# Substitutions in a minibinder against a PRC-barrel protein

The target is a PRC-barrel domain containing protein from Solirubrobacterales.

Target sequence: MSTPPAAASPIVAESIIDWKGQDVVDAADEKLGKLAEVLYDVETDVPAFIAVKSGVIGKHLTLVPLAGASVAPGHVRVAWSKADVKDAPSYDTDAELTLEDEAEAFRFYGLAHTPAGQGARRLARR

Starting binder sequence: MSEEEAERLLAMARRRLEHIEDLEAARIFYEHARQQLREAEKSGDPIYIRAYRLIYEADRELYERRLREAQ

Backbone model:
């Protein structure tokens, strides 16, 4: 029944950028979309979220946490299911991620959120 | 917090816990769950508190198991 995840490796912070444009799959290997952006925690400089683009004409990026994620040739696997991500916060491809979008994403996934100093966003692109 | 939101978070946590094998990932989720339980206790909302108590206990158990396995 089970297929061991023998080829997958835990995410190494410095390597996730090399997966931009590649598939993002859920824990059951269902495709969520393509890796569009990596969002880093400004306090630790560690990748914390990714923005996933679904569909060829899609204009929305869906935020998915990297906690528990792994990488393998051709894809990033996240710890969340496609069903979970379906209702997750998204934002327009052309827009900047707002503090409200960030806060909503942390709340949606049940993750503790501490904004950066003076209420600034905790997450940044690289 | 509504009962529906609590059920969603619990279901999501259960699915996530089935796939966490890495000790560092388990630690991260345990720390998040602990902090969320503290916030729930401050709120006084019994639905919020119960949801995060259950999540916290599950994440704590997984983290402790992964620690034992790493030793």
């Amino acid at each position: 029944m089970s297929t061991p995840p023998a080829a997958a490796s835990p995410i190494v912070a410095e390597s996730i950028i090399d997966w931009k444009g590649q598939d993002v799959v859920d824990a059951a290997d269902e495709k969520l979309g393509k890796l569009a952006e990596v969002l880093y925690d400004v306090e630790t400089d560690v990748p914390a979220f990714i923005a996933v683009k679904s569909g060829v004409i899609g204009k929305h990026l869906t935020l998915v946490p990297l906690a528990g994620a792994s990488v393998a040739p051709g894809h990033v696997r996240v710890a969340w299911s496609k069903a979970d991500v379906k209702d997750a916060p998204s934002y327009d491809t052309d827009a900047e991620l707002t503090l409200e979008d960030e806060a909503e994403a942390f709340r949606f996934y049940g993750l503790a959120h501490t904004p950066a100093g003076q209420g600034a966003r905790r997450l940044a692109r690289r | 917090m509504s009962e529906e939101e609590a059920e969603r978070l619990l279901a999501m946590a259960r699915r996530r816990l089935e796939h966490i094998e890495d000790l560092e990932a388990a630690r991260i989720f345990y720390e998040h769950a602990r902090q969320q339980l503290r916030e729930a206790e401050k709120s006084g909302d019994p639905i919020y508190i119960r949801a995060y108590r259950l999540i916290y206990e599950a994440d704590r158990e997984l983290y402790e198991r992964r620690l034992r396995e790493a030793q």

All structures and binding outcomes here are predicted by computation, and none has been measured.

## Met12Phe, Ile28Leu, Phe29Met and Gln35Arg

Q: In what direction, if any, would these substitutions move predicted binding relative to the starting design, the first incumbent?

A: Sharply downward, with no reliable pose. In the incumbent, Met12 lies against target Trp80, Asp84, Phe108 and Tyr109, and binder Phe29 against target Ala67, Trp80 and Leu111. Binder Ile28 grazes target Ala67, while binder Gln35 meets target Ala112. Reshaping two side chains around target Trp80 may spoil a hydrophobic fit, though no substitution is isolated.

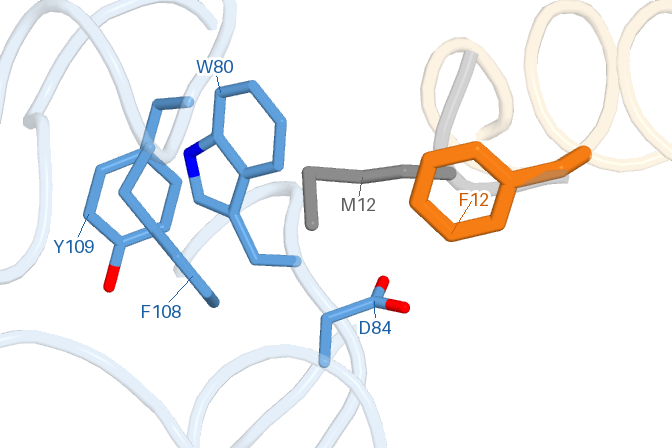
Met12Phe is overlaid on the incumbent's pose, old side chain gray and new orange, with target Trp80, Asp84, Phe108 and Tyr109 blue. Dashes in these pictures mark polar contacts in a single prediction; the text counts only contacts that most of the models share.

## His19Ala and Phe29Tyr

Q: Is this pair predicted to be affinity-enhancing, affinity-reducing or affinity-neutral?

A: Strongly affinity-reducing in the prediction, which yields no convincing complex. Alanine removes the ring that rests on target Ala27, and tyrosine brings a hydroxyl toward target Ala67, Trp80 and Leu111. Either lost packing or the cost of burying a polar group could be responsible.

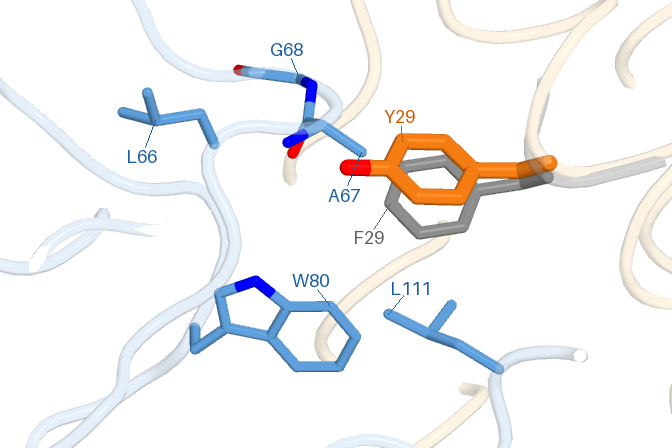
Phe29Tyr is overlaid on the incumbent's pose near target Ala67, Trp80 and Leu111.

## Gln36Arg

Q: Is Gln36Arg harmful or helpful to the modelled complex?

A: Very harmful. Gln36, on the binder's second helix, touches target Leu111, whereas the arginine variant cannot be placed with confidence. A longer, charged side chain seems unsuitable in this sequence, but the contacts do not reveal why.

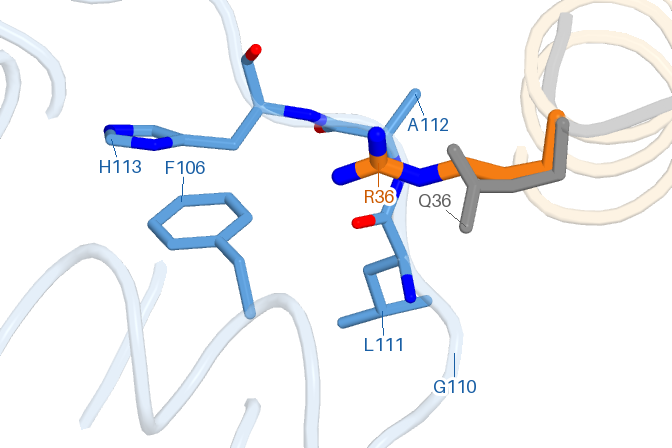
Gln36Arg is overlaid on the incumbent's pose near target Gly110, Leu111 and Ala112.

## Arg15Leu

Q: Is the Arg15Leu variant predicted to improve on the incumbent?

A: No, it is a large step backward, without a dependable pose. Arg15, on the binder's first helix, forms a salt bridge with target Asp84. A leucine side chain offers neither charge nor hydrogen bonds, so the result suggests that this carboxylate needs a polar partner.

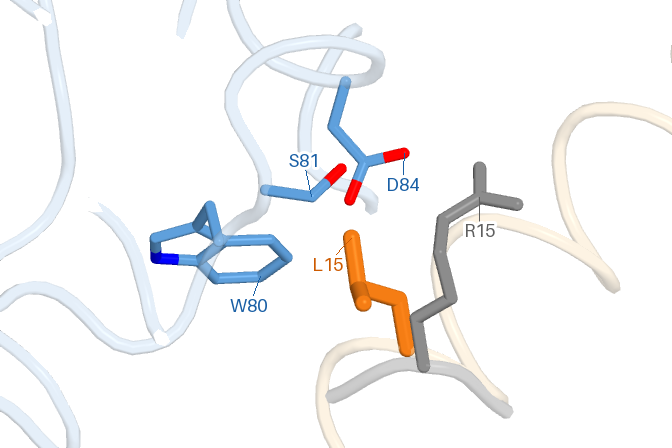
Arg15Leu is overlaid on the incumbent's pose near target Trp80, Ser81 and Asp84.

## Leu9Tyr and Arg15Asn

Q: Which way, if at all, would this pair move predicted binding?

A: Upward, and the variant becomes the incumbent. Where binder Leu9 only skims the surface, Tyr9 hydrogen-bonds to the backbone of target Arg107 and lies against target Tyr109 and Gly110. Binder Asn15 replaces the salt bridge with hydrogen bonds to target Ser81 and Asp84, plausibly supplying the polarity that leucine lacks. Either substitution may drive the gain.

Elsewhere, binder His19, Ile20 and Ala25 gain contacts with target Ala28, Ala79 and Gly68, respectively. Binder Arg16 loses its packing against target Trp80, and binder His32 its packing against target Leu111 and its hydrogen bond to target Ala112.

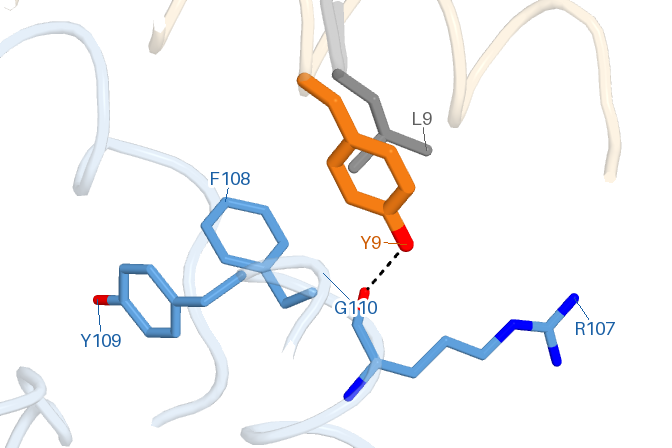
Leu9Tyr appears beside target Arg107, Phe108, Tyr109 and Gly110.

## Ala11Glu, Met12Ile, His19Trp and Phe29Pro

Q: Should this set be expected to enhance affinity, reduce it or leave it unchanged?

A: It greatly reduces predicted affinity, and no clear pose emerges. Proline removes the ring contacting target Ala67, Ala79 and Trp80 and probably distorts the binder's second helix. Glutamate may repel nearby target Asp84, isoleucine changes the shape presented to target Phe108, and tryptophan could crowd target Ala27 and Ala28. These effects cannot be separated.

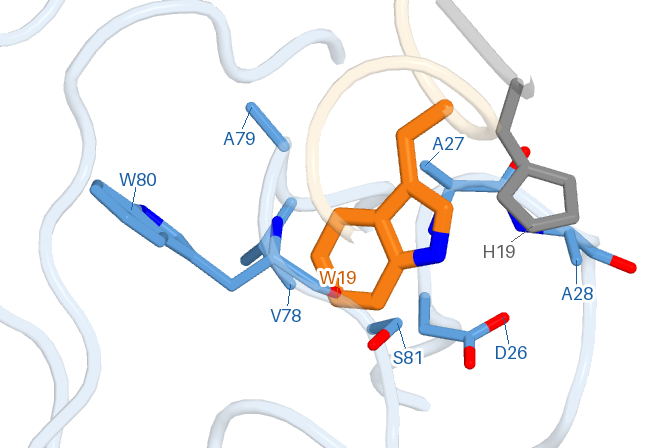
His19Trp is overlaid on the incumbent's pose near target Ala27, Ala28 and Ala79.

## Tyr9Trp, Met12Trp, Asn15Glu and Ile20Phe

Q: Do these substitutions help or harm the predicted complex?

A: They harm it badly, leaving the binder's placement uncertain. Larger aromatics replace binder Tyr9, bonded to the backbone of target Arg107, binder Met12, against target Trp80, and the binder's loop residue Ile20, against target Ala79. Crowding is plausible, as is repulsion between the new glutamate and target Asp84.

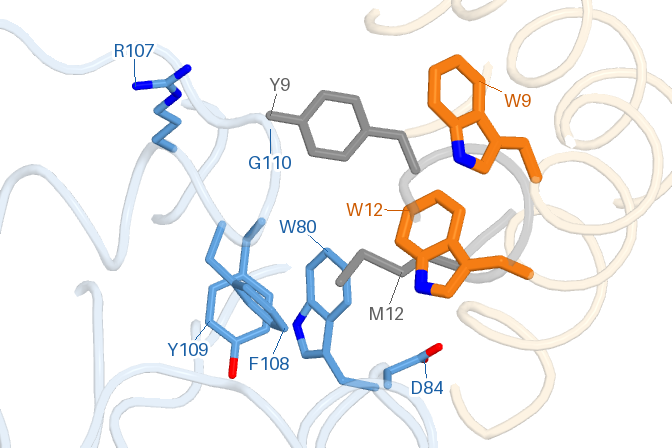
Met12Trp and Tyr9Trp are overlaid on the incumbent's pose near target Trp80, Arg107, Phe108 and Tyr109.

## Tyr9Leu, Asn15Arg, His19Ile and Gln36Arg

Q: Would this variant be expected to outperform the incumbent?

A: Yes, it is a predicted improvement and becomes the incumbent. Binder Leu9 gives up the hydrogen bond to target Arg107, while binder Arg15 restores the salt bridge to target Asp84. Binder Ile19 meets target Ala79 instead of Ala27 and Ala28. Binder Arg36 lies along target Gly110, Leu111 and Ala112, where the outgoing glutamine has no lasting contact.

Binder Ile28 also reaches target Ala7, and binder His32 regains target Leu111 and Ala112. In exchange, binder Ile20 and Phe29 lose their packing with target Ala79, and binder Ala25 with target Gly68.

Because two substitutions are reversions, this variant differs from the lone Gln36Arg variant only by His19Ile. Isoleucine thus makes the difference in that background, perhaps by seating a nonpolar side chain on target Ala79.

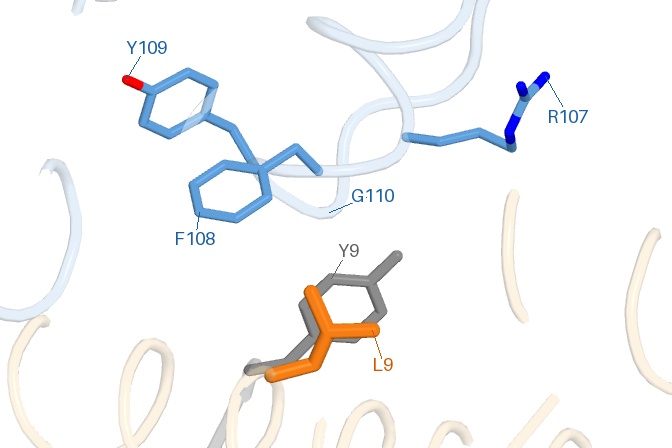
Tyr9Leu appears beside target Arg107, Phe108, Tyr109 and Gly110.

## Met12Ile and Leu17Ile

Q: In what direction, if any, does computed binding move with this pair?

A: Steeply downward, with no trustworthy pose. Binder Leu17 makes no persistent target contact, so suspicion falls on binder Met12, which sits against target Trp80, Asp84 and Phe108. Branched isoleucine may lack methionine's flexible reach, although Leu17Ile could also unsettle the helix.

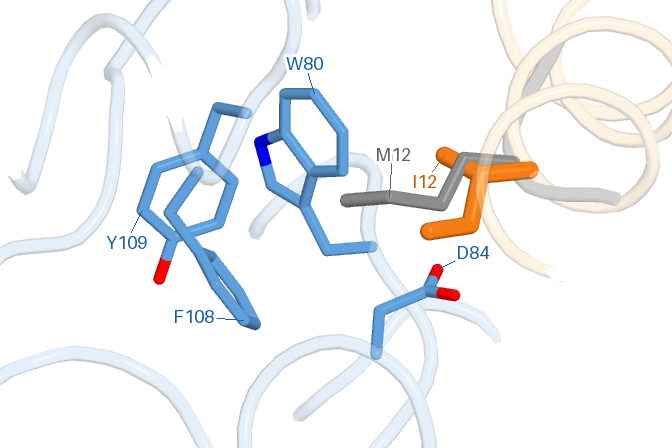
Met12Ile is overlaid on the incumbent's pose near target Trp80, Asp84, Phe108 and Tyr109.

## Arg8Leu and Ile19Met

Q: How would you categorise this pair's predicted effect on affinity: enhancing, reducing or neutral?

A: Strongly reducing, and the modelled complex is unreliable. Binder Arg8 rests against target Phe108 and hydrogen-bonds to its backbone, a bond that leucine's side chain cannot make. Methionine may also fit target Ala79 less snugly than isoleucine. Either loss could matter.

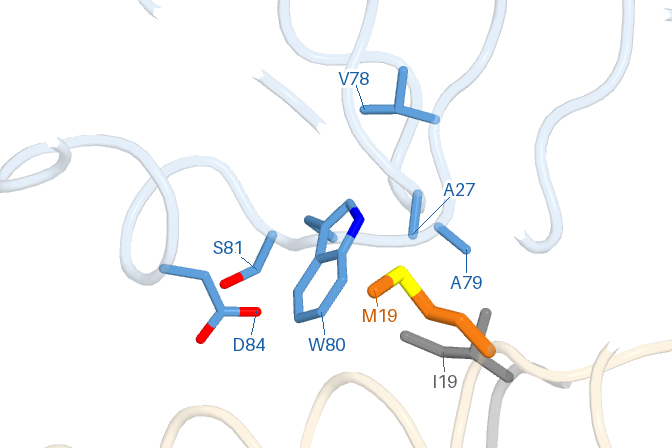
Ile19Met is overlaid on the incumbent's pose near target Ala27, Ala79 and Trp80.

## Leu9Met and Glu31Pro

Q: Is this pair harmful or helpful to the computed complex?

A: Very harmful, with no well-defined binding mode. Binder Leu9 only brushes target residues 107 to 110, whereas binder Glu31 leans on target Pro4. Proline is the likelier cause, since it lacks the backbone NH that helps hold a helix together, but it is not tested alone.

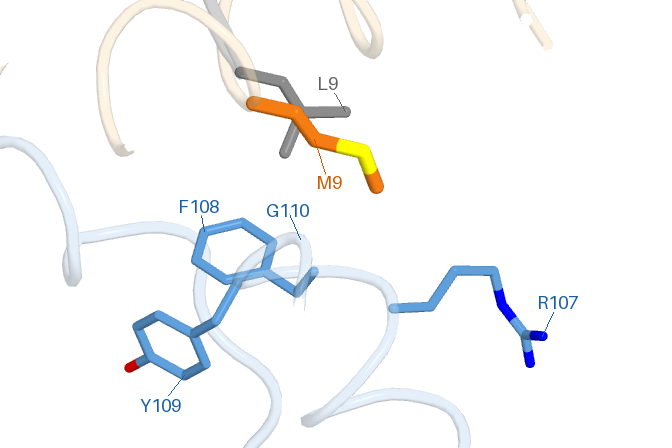
Leu9Met appears beside target Arg107, Phe108, Tyr109 and Gly110.

## Ile28Ala and Arg36Gln

Q: Is this variant predicted to be an improvement on the incumbent?

A: No, it is a major step backward and finds no secure pose. Alanine shortens the side chain touching target Ala7, and glutamine replaces the arginine spanning target Gly110, Leu111 and Ala112. Together they probably leave the binder's second helix with too little packing.

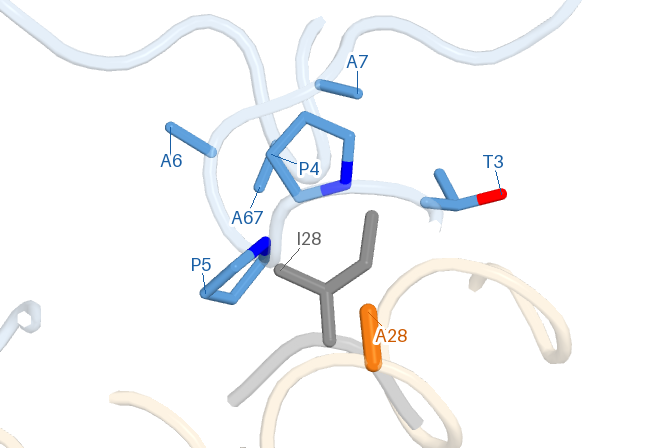
Ile28Ala appears beside target Pro4, Pro5, Ala7 and Ala67.

## Tyr52Phe

Q: Which way, if at all, would Tyr52Phe shift predicted binding?

A: Upward, and the substitution is carried forward. Either ring, on the binder's third helix, only grazes target Gly110, but binder Arg36 now hydrogen-bonds to the backbone of target Leu111. Removing the hydroxyl may let that arginine settle better; the ring's own contacts do not explain the gain.

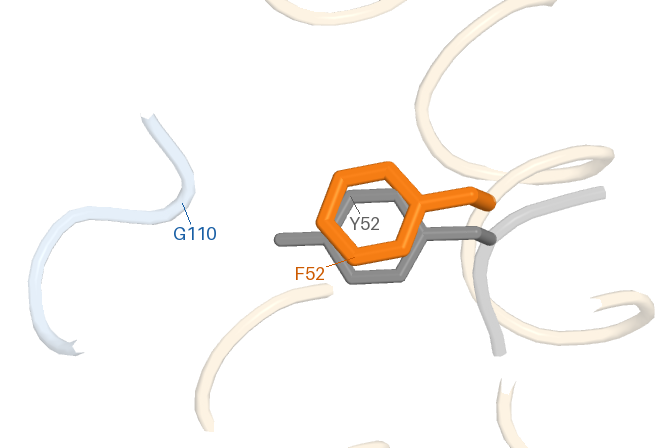
Tyr52Phe appears beside target Gly110.

## Met12Trp, Arg15Pro, Asp22Glu and Phe52Trp

Q: Is this set modelled as affinity-enhancing, affinity-reducing or affinity-neutral?

A: It is modelled as severely affinity-reducing, with no credible pose. Proline removes the salt bridge to target Asp84 and may kink the first helix, while binder Trp12 may overfill the space by target Trp80 and Phe108. Binder Asp22 and Phe52 have little or no target contact, making them weaker suspects.

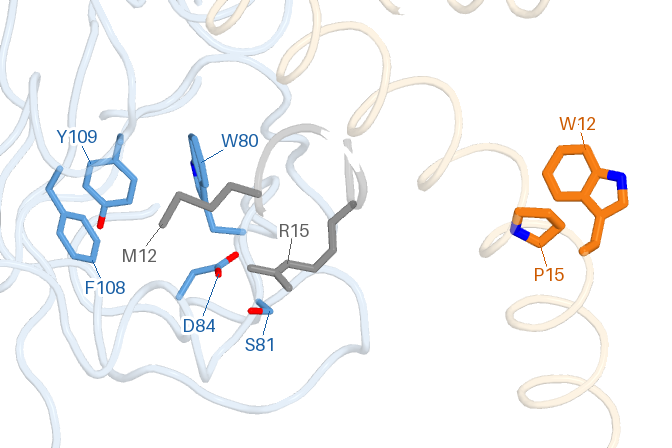
Met12Trp and Arg15Pro are overlaid on the incumbent's pose near target Trp80, Asp84 and Phe108.

## Gln35Glu

Q: Does Gln35Glu help or harm the predicted complex?

A: Neither; it is roughly neutral, and the incumbent stays. Glutamate keeps glutamine's contact with target Ala112 and adds target Thr3, while binder Ile19 loses its packing with target Ala79. The similar shape probably preserves the local fit, and the gain and loss may cancel.

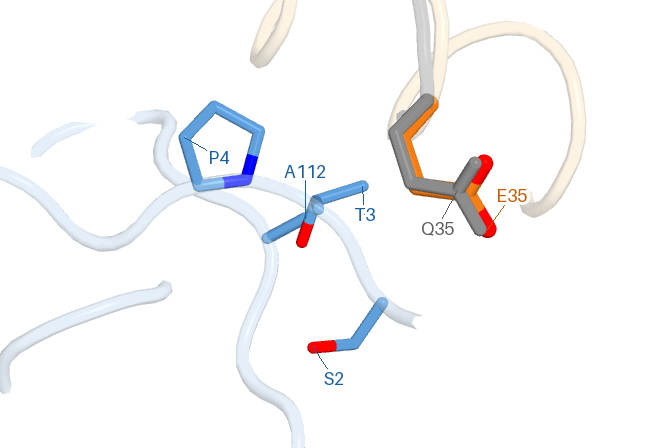
Gln35Glu appears beside target Ser2, Thr3, Pro4 and Ala112.

## Glu5Asp, Ala25Lys, Phe29Asn and Glu31Ser

Q: Do the predictions place this variant above the incumbent?

A: No, far below it, with the pose unresolved. Asparagine offers a small polar group to target Ala67, Trp80 and Leu111, probably a poor replacement for an aromatic ring. Serine shortens the side chain meeting target Pro4. Binder Glu5 and Ala25 only skim target Arg107 and Gly68, respectively, though their substitutions may contribute.

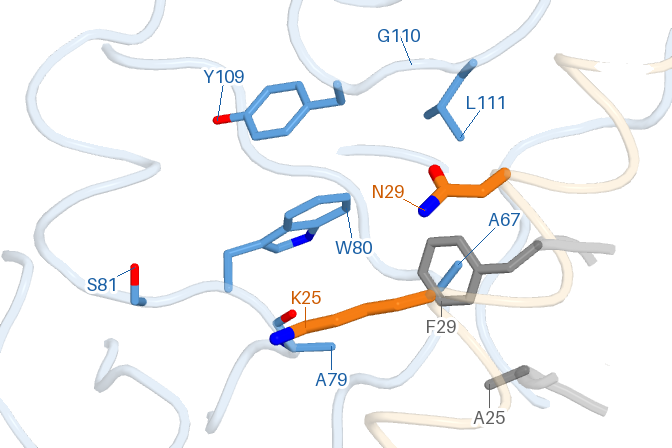
Phe29Asn and Ala25Lys are overlaid on the incumbent's pose near target Ala67, Trp80 and Leu111.

## Glu5Lys, Phe29Leu, Gln35Leu and Arg36Trp

Q: In what direction, if any, would this set move modelled binding?

A: Far downward, without a believable complex. Tryptophan is unlikely to reproduce arginine's bond to the backbone of target Leu111, and binder Leu29 may cover target Trp80 less fully than phenylalanine. Binder Lys5 could repel target Arg107, and binder Leu35 replaces the amide beside target Ala112. No single cause is established.

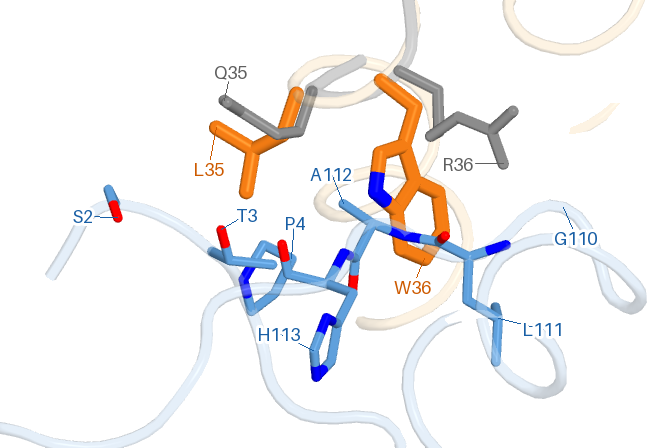
Arg36Trp and Gln35Leu are overlaid on the incumbent's pose near target Gly110, Leu111 and Ala112.

## Glu5Asp, Leu9Phe, Arg16Phe and Arg36Ile

Q: Would these substitutions enhance, reduce or preserve predicted affinity?

A: Predicted affinity drops greatly, and the binder adopts a different pose. Binder Phe16 lies on target Ala67 and Leu111, whereas its predecessor grazes target Trp80 and Tyr109. Binder Ile36 meets target Gly68, giving up arginine's contacts around target Leu111. Binder Phe9 brushes target Ile11, and binder Asp5 has no stable partner. Added hydrophobic surface may encourage this alternative arrangement without compensating for the lost contacts.

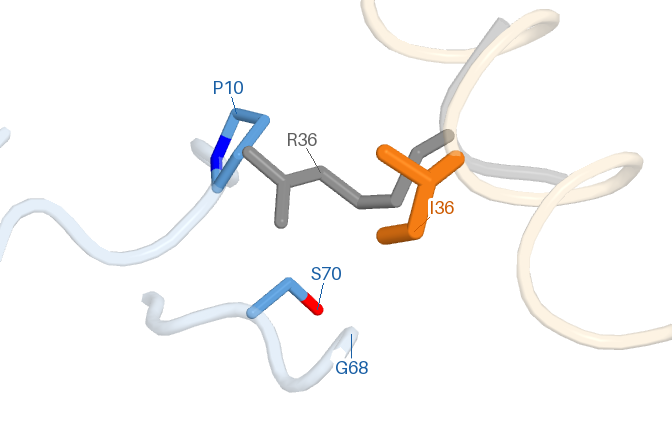
Arg36Ile appears near target Pro10, Gly68 and Ser70, with the incumbent overlaid on the variant's pose.

## What the predictions favor

The best design carries His19Ile, Gln36Arg and Tyr52Phe. Its interface is modelled with confidence, and it is predicted to bind far better than the starting design.

Final binder sequence: MSEEEAERLLAMARRRLEIIEDLEAARIFYEHARQRLREAEKSGDPIYIRAFRLIYEADRELYERRLREAQ

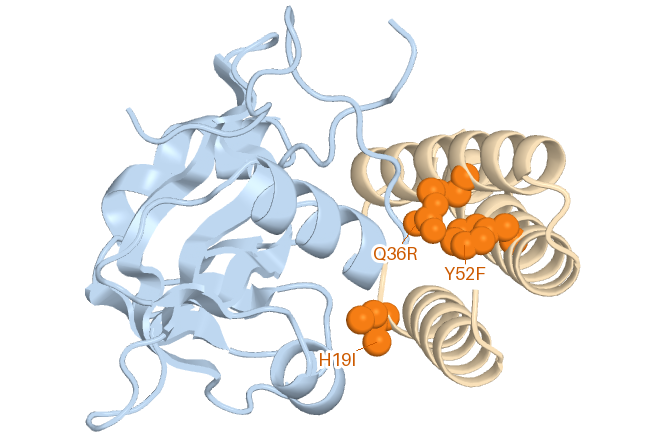
The final complex shows the target in pale blue and the binder in pale orange, with side chains that differ from the start as orange spheres.

On the binder's first helix, the predictions favor flexible, hydrophobic Met12 against target Trp80, Phe108 and Tyr109. Polar contacts flank it: binder Arg8 bonds to the backbone of target Phe108, and binder Arg15 pairs with target Asp84, although asparagine also serves alongside binder Tyr9. Nonpolar binder Ile19 covers target Ala27 and Ala79.

On the second helix, they favor aromatic Phe29 against target Ala67, Trp80 and Leu111, and binder His32 bonding to the backbone of target Pro4, Pro5 and Ala112. Binder Ile28 and Glu31 add packing against target Ala7 and Pro4. Binder Arg36 suits target residues 110 to 112 when binder Ile19 is present, and gains a backbone bond with binder Phe52. Binder position 35 accepts glutamine or glutamate.

The predictions disfavor leucine opposite target Asp84. They also disfavor variants that replace binder Met12 or Phe29, put proline in a helix or add several bulky aromatics, although that evidence comes entirely from combined substitutions.